# An antibody Fv against a Pseudomonas HPt domain

How can a binder cover exposed hydrophobic side chains while satisfying the charges around them? This site, on a Pseudomonas histidine-containing phosphotransfer (HPt) domain, sets Leu43, Leu46 and Met49 among Asp40, Glu48, Asp50, Lys89, Glu90 and Glu100.

Target: MSGLKLIDEAVLERLAAETSNAMLERMINMFVLEAQRRMDAMLGKLAEMDCHGVEDEAHTLKSNAATFGANQLSALARELELACKRLDKERVAQLLPETEETLQETLAVYRQRFNIKQSA

Starting Fv: VH: QVQLKESGPGILQPSQTLSLTCSFSGFSFRPDDDAISWIRQPSGKGLEWLAHIWSDDDKSYNPSLKSRLKISKDTSNNQVFLKITSVDTADTATYYCVQPKGSYWGQGTSVTVSS VL: DIVLTQSPGSLAVSLGQRATISCRASESLNEYIEYYVHWYQQKPGQPPKLLIYRNDIRASGIPDRFSGSGSRTDFTLTINPVEADDVATYYCQQLDFVQMTFGAGTKLEIK

Structure prediction before any mutation:
Amino acid sequence: MSGLKLIDEAVLERLAAETSNAMLERMINMFVLEAQRRMDAMLGKLAEMDCHGVEDEAHTLKSNAATFGANQLSALARELELACKRLDKERVAQLLPETEETLQETLAVYRQRFNIKQSA
Amino acid sequence: QVQLKESGPGILQPSQTLSLTCSFSGFSFRPDDDAISWIRQPSGKGLEWLAHIWSDDDKSYNPSLKSRLKISKDTSNNQVFLKITSVDTADTATYYCVQPKGSYWGQGTSVTVSS
Amino acid sequence: DIVLTQSPGSLAVSLGQRATISCRASESLNEYIEYYVHWYQQKPGQPPKLLIYRNDIRASGIPDRFSGSGSRTDFTLTINPVEADDVATYYCQQLDFVQMTFGAGTKLEIK
Repeated sequence: MSGLKLIDEAVLERLAAETSNAMLERMINMFVLEAQRRMDAMLGKLAEMDCHGVEDEAHTLKSNAATFGANQLSALARELELACKRLDKERVAQLLPETEETLQETLAVYRQRFNIKQSA
Repeated sequence: QVQLKESGPGILQPSQTLSLTCSFSGFSFRPDDDAISWIRQPSGKGLEWLAHIWSDDDKSYNPSLKSRLKISKDTSNNQVFLKITSVDTADTATYYCVQPKGSYWGQGTSVTVSS
Repeated sequence: DIVLTQSPGSLAVSLGQRATISCRASESLNEYIEYYVHWYQQKPGQPPKLLIYRNDIRASGIPDRFSGSGSRTDFTLTINPVEADDVATYYCQQLDFVQMTFGAGTKLEIK
């Protein structure tokens, strides 16, 4: 985690240049909503002792976070995925609070920089 | 159809070791993330979780009781076991085995520790 | 460690009225996690029966007069309308792979 940016601005600039500012804003809106839904789903899967379900959500969050430059969040999601593959329930339970905290910090940066629709 | 049945000694003396067996059917204890839990309930009181065991033999215990608890399994016979050492009258309860993922509960087995 | 505080410890409700049972999780080491709560009904001589899982999803076969709500640390089970068959003790429960925690229970009686 040391040395990783919360948000890699160069990734966002490249995405805007490859598409448009309006398209990037739309993509970030979808990412913000989906990332929160995946976090909630991981907590629900944990409450049902579904380690495989947590693994699946972490895998997708890892890829989506990387796509939008959320490098700290992506790294934590990777650690979560690996802990689930090992069936390391104690490690998963330790990583989830850290992942939630980093998610909220990450989404706050996106909400500050983009016009984000509030979750219903 | 998932079924669980507890068995135990019924009555034992203080300082003895309580040995409980959970026999189950209707699901495979495969190396996915299936688990069996032990929960107890003193008469007229609330529910207290004791331990989990997963199919990969990972275990967790109630921290306040951990030094007295040992959970194990025999996968080939579809059984899970719980031992509680150094029992006293506070261990008098109905003991349940549970598959938490599907919320399947056994009928429970009554254990009395008589002084 | 999470503590689940149920209130009230007991309540008496007239047939046809609403019963409301509260479960509050302590805000201790996991202020950043919003844990899910499950609700159980237990009648004398029987094991607990799942009513509501993950805060607000009714288990299979549970009538819609049982509902759950809440988030973060405050959770509610609502029974509306109360019927005679609902006389039981109700428990909230939380699980996180590693530990399972129950509230102390709420006994429902008919006036």

All structures and binding effects here come from computation rather than measurement. HC and LC mark the binder's heavy and light chains, each numbered sequentially. Every variant is made from and compared with the reference, the best design so far.

## The light chain loops and target Met49

The first variant is LC Tyr32→Arg + LC Leu95→Gln. The tyrosine lies against target Glu100 and Glu101, the leucine against target Ala47 and Met49. The pair greatly weakens predicted binding. No reliable complex emerges; lost nonpolar contact could be responsible, but neither mutation can be blamed alone.

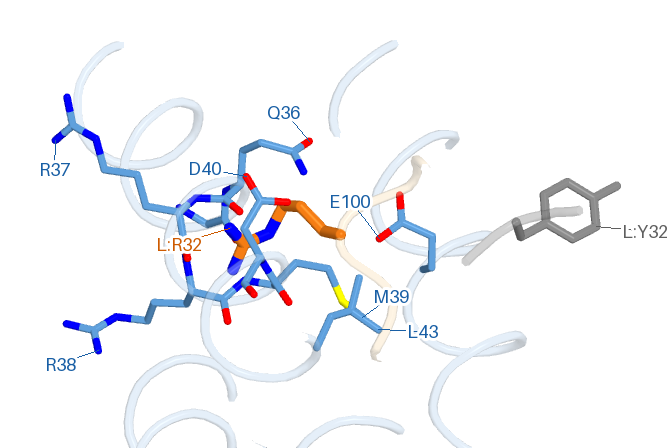
LC Tyr32→Arg overlaid on the reference pose near target Asp40, Leu43 and Glu100, with the old side chain gray, the new one orange and the target blue. Throughout, dashed lines are the polar contacts of just the one model drawn; the text follows the consensus of the predictions, so the two can differ.

LC Tyr32→Asp + LC Arg54→Asn replaces the same tyrosine and an arginine that touches target Gly44 and forms a salt bridge with target Glu48. The modelled interaction loses much of its strength. Its geometry is uncertain, but adding an acid near glutamates and removing a salt bridge are both plausible costs.

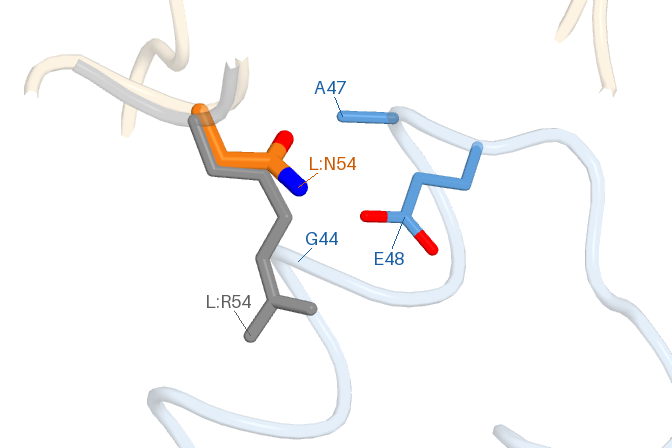
LC Arg54→Asn overlaid on the reference pose, with target Gly44, Ala47 and Glu48.

In HC Ala35→Glu + LC Ile33→Tyr, the original alanine grazes target Met49 and the isoleucine rests on target Pro97. Carrying both, the binder is severely impaired in predicted binding. With no dependable pose, a charge beside the methionine and crowding by the ring remain only suspects.

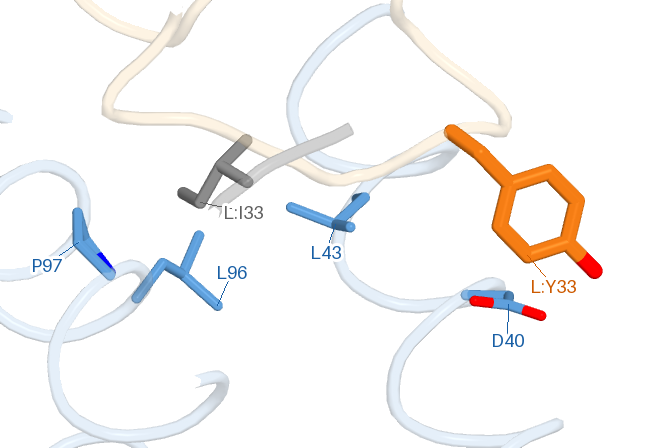
LC Ile33→Tyr overlaid on the reference pose, with target Leu43, Leu96 and Pro97.

HC Ala35→Val + LC Glu34→Arg changes that alanine along with a glutamate that only brushes target Leu43. Computed affinity is far higher, and this becomes the reference. HC Val35 settles against target Met49, as does HC Lys101, while LC Arg34 contacts target Leu43 and forms salt bridges with target Asp40 and Glu100. Fuller packing and complementary charge may both help, though their shares cannot be separated.

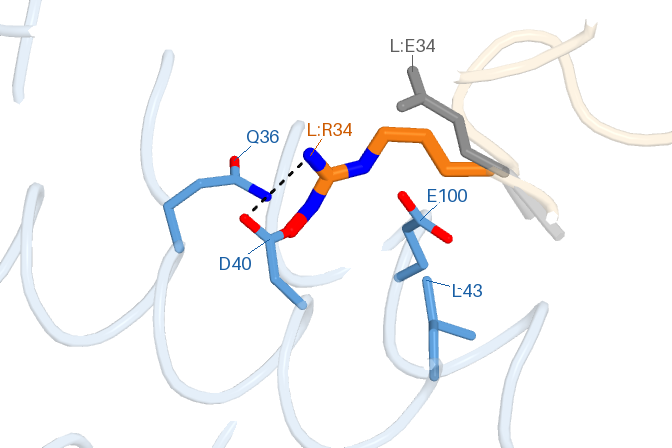
LC Glu34→Arg with target Gln36, Asp40, Leu43 and Glu100.

## CDR-L3 and CDR-L1 along the target helices

LC Asp96→Asn removes the charge from a residue lying against target Leu46. It makes for an essentially unchanged binder in the prediction and is not kept. Asparagine holds the same contact, suggesting that charge matters little here.

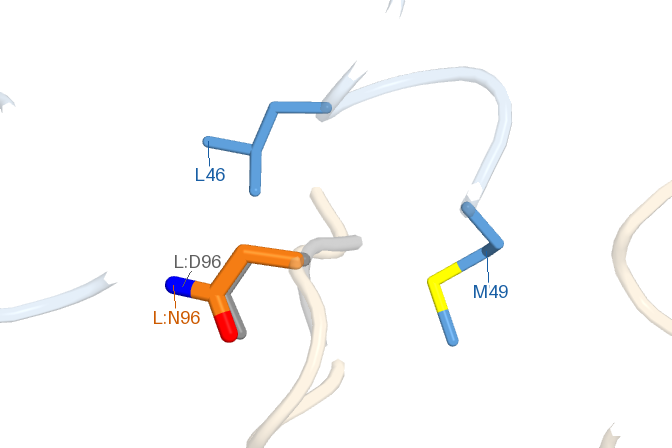
LC Asp96→Asn with target Leu46 and Met49.

LC Ile33→Thr shortens the side chain on target Pro97. This sharply weakens predicted binding. No trustworthy arrangement is found, though threonine may be too short to maintain the packing.

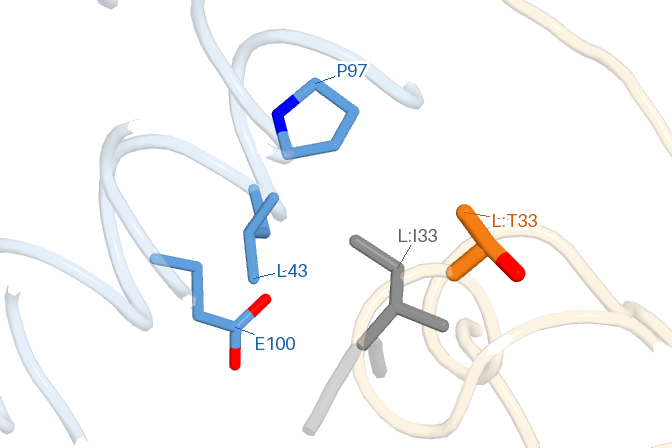
LC Ile33→Thr with target Leu43, Pro97 and Glu100.

LC Val98→Lys alters a residue touching target Lys89 and Glu90. The computed interaction loses strength against the reference. The lysine contacts target Ala93 instead and makes no salt bridge with the glutamate, perhaps because a long charged chain fits less well than compact valine.

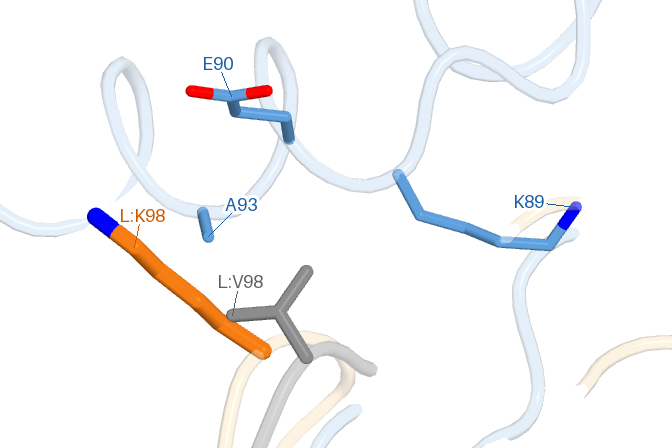
LC Val98→Lys with target Lys89, Glu90 and Ala93.

LC Ile33→Gln puts an amide in place of the isoleucine on target Pro97. The binder is improved in predicted binding and becomes the reference. Glutamine still lies against the proline, so the contacts do not explain the gain. It may offer reach that threonine lacks, with a tip suited to the polar surroundings.

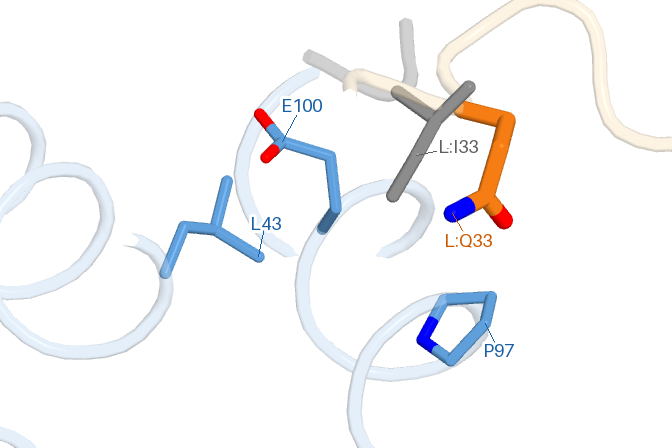
LC Ile33→Gln with target Leu43, Pro97 and Glu100.

## CDR-H3 and CDR-L3 around target Met49

HC Lys101→Val replaces a lysine that leans on target Met49. Predicted affinity is far lower. The variant has no well-defined pose; valine may lack the reach, or the positive charge, that suits a spot near target Glu48 and Asp50.

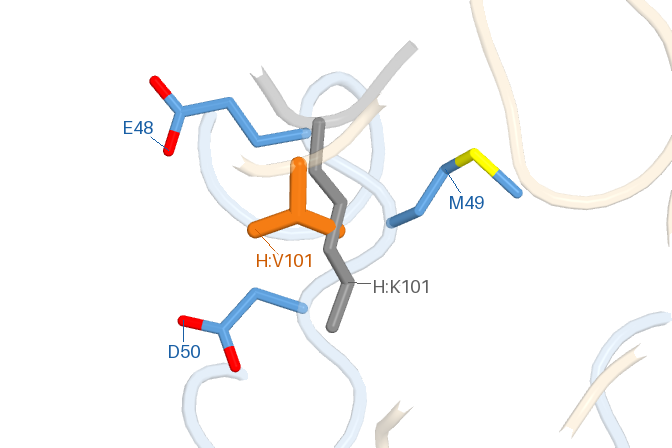
HC Lys101→Val with target Glu48, Met49 and Asp50.

LC Val98→Glu brings an acid to the position beside target Lys89 and Glu90. It makes for a much worse binder in the model. No convincing complex forms. Since both charges fare poorly, the neutral valine probably fits this mixed patch better.

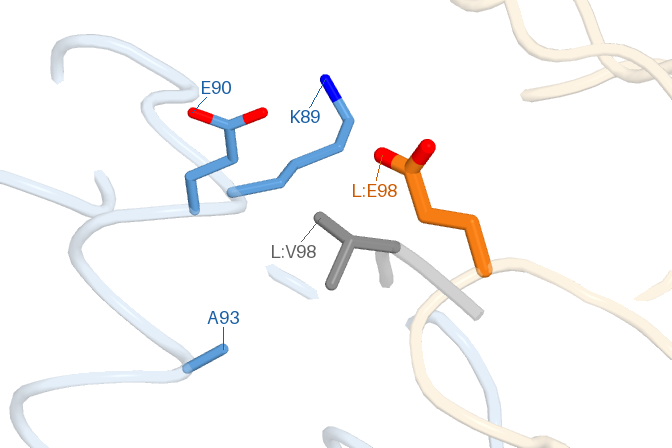
LC Val98→Glu with target Lys89, Glu90 and Ala93.

LC Leu95→Asn changes a leucine in contact with target Met49. The mutation weakens predicted binding. Asparagine keeps that contact and adds a hydrogen bond to the backbone of target Ala47, which apparently does not repay the loss of a hydrophobic side chain.

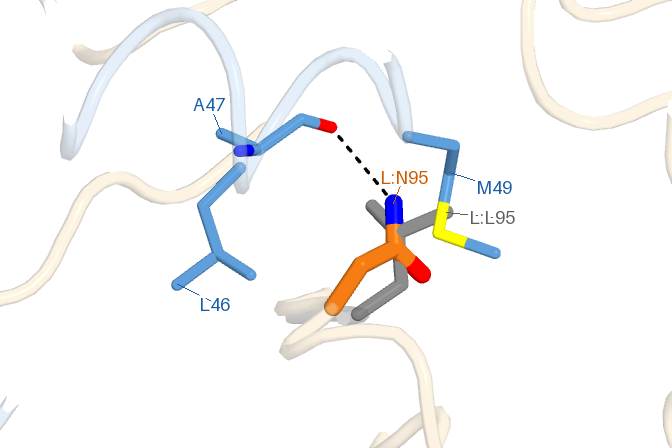
LC Leu95→Asn with target Leu46, Ala47 and Met49.

## CDR-L1 and the loops across the interface

LC Glu31→Pro affects a residue with no consistent target contact. The modelled interaction gains strength, and this becomes the reference. Proline only skims target Pro97, but LC Tyr32 moves from target Glu101 and Gln104 onto target Leu43, Leu46 and Leu96, while LC Asn30 loses its hydrogen bond to the target Pro97 backbone. Proline's restricted backbone may shape the loop so that the tyrosine reaches these leucines; removing an acid could also help.

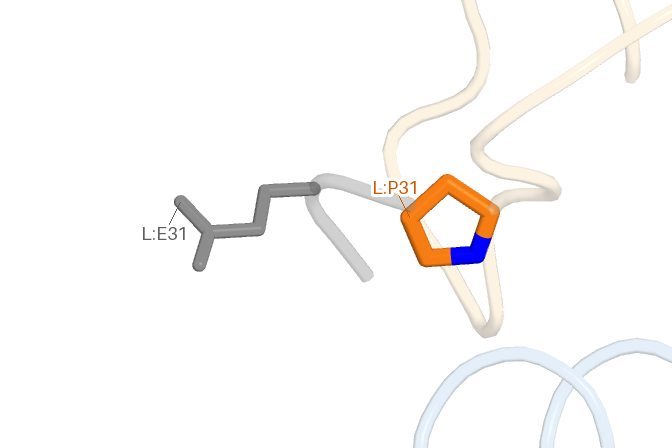
LC Glu31→Pro, with the earlier binder overlaid on the new pose and no target residue near enough to draw.

LC Leu95→Asn returns on this new reference, where the leucine still touches target Met49. The binder is now severely impaired in predicted binding. Asparagine contacts target Met49 and Ala47, again hydrogen-bonding to the alanine's backbone, but LC Tyr32 leaves the leucines and, with LC Asn30, resumes its earlier contacts. Losing that arrangement may explain the larger penalty.

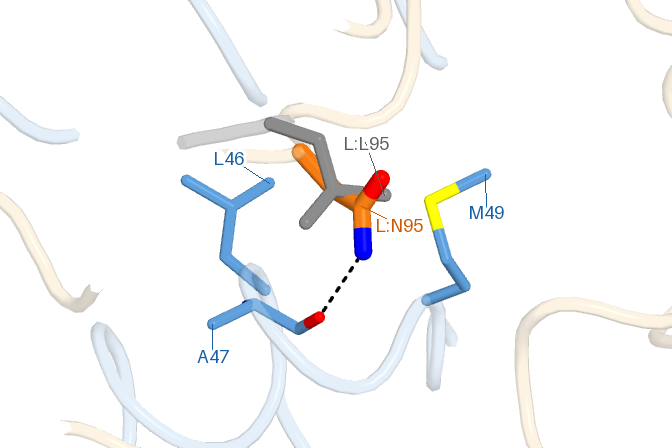
LC Leu95→Asn with target Leu46, Ala47 and Met49.

HC Asp33→Asn neutralizes an aspartate that touches target His52 and lies near the like charge of target Asp50. Computed affinity is lower. Asparagine loses the histidine contact and just reaches target Met49, and LC Tyr32 and Asn30 again revert. These changes seem to outweigh any relief of repulsion.

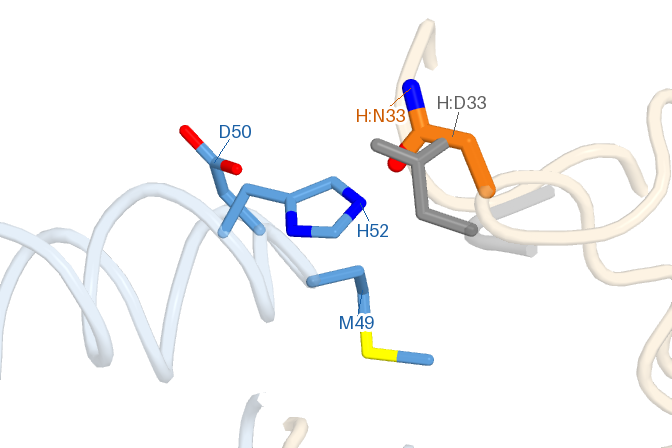
HC Asp33→Asn with target Met49, Asp50 and His52.

## The complete interface

The best design carries HC Ala35→Val + LC Glu31→Pro + LC Ile33→Gln + LC Glu34→Arg. It is predicted to bind far better than the start, with a confidently modelled interface.

Final Fv: VH: QVQLKESGPGILQPSQTLSLTCSFSGFSFRPDDDVISWIRQPSGKGLEWLAHIWSDDDKSYNPSLKSRLKISKDTSNNQVFLKITSVDTADTATYYCVQPKGSYWGQGTSVTVSS VL: DIVLTQSPGSLAVSLGQRATISCRASESLNPYQRYYVHWYQQKPGQPPKLLIYRNDIRASGIPDRFSGSGSRTDFTLTINPVEADDVATYYCQQLDFVQMTFGAGTKLEIK

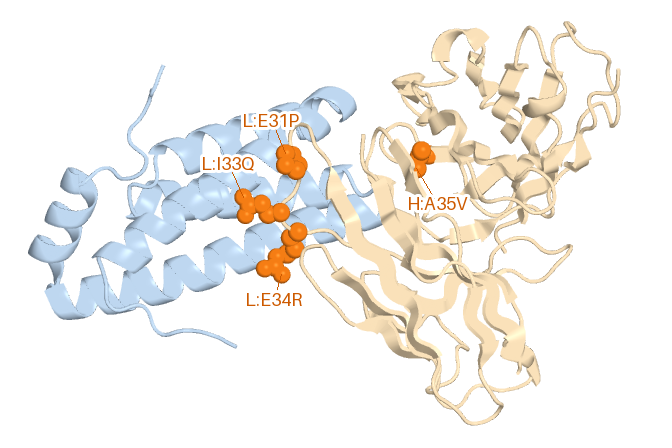
The whole final complex, with the target pale blue, the binder pale orange and side chains that differ from the start as orange spheres.

The predictions favor enclosing target Met49 with nonpolar surface: HC Val35, Trp54, Pro100 and the long chain of Lys101, together with LC Leu95 and Phe97. They also favor proline at LC 31, with the LC Tyr32 ring on the target's leucines, and glutamine at LC 33, which ends up against target Glu100 and Gln104.

Around this core, LC Arg34 pairs with target Asp40, LC Arg54 with target Glu48, and HC Asp56 and Asp58 with target Lys89. LC Tyr36 and His38 hydrogen-bond to the target backbone. None of these is tested alone.

The models tolerate aspartate or asparagine at LC 96 and prefer aspartate to asparagine at HC 33, despite the neighboring acid. They argue against either charge at LC 98, short branched replacements at LC 33 or HC 101, and trading LC Leu95 for a small amide, even one that gains a hydrogen bond.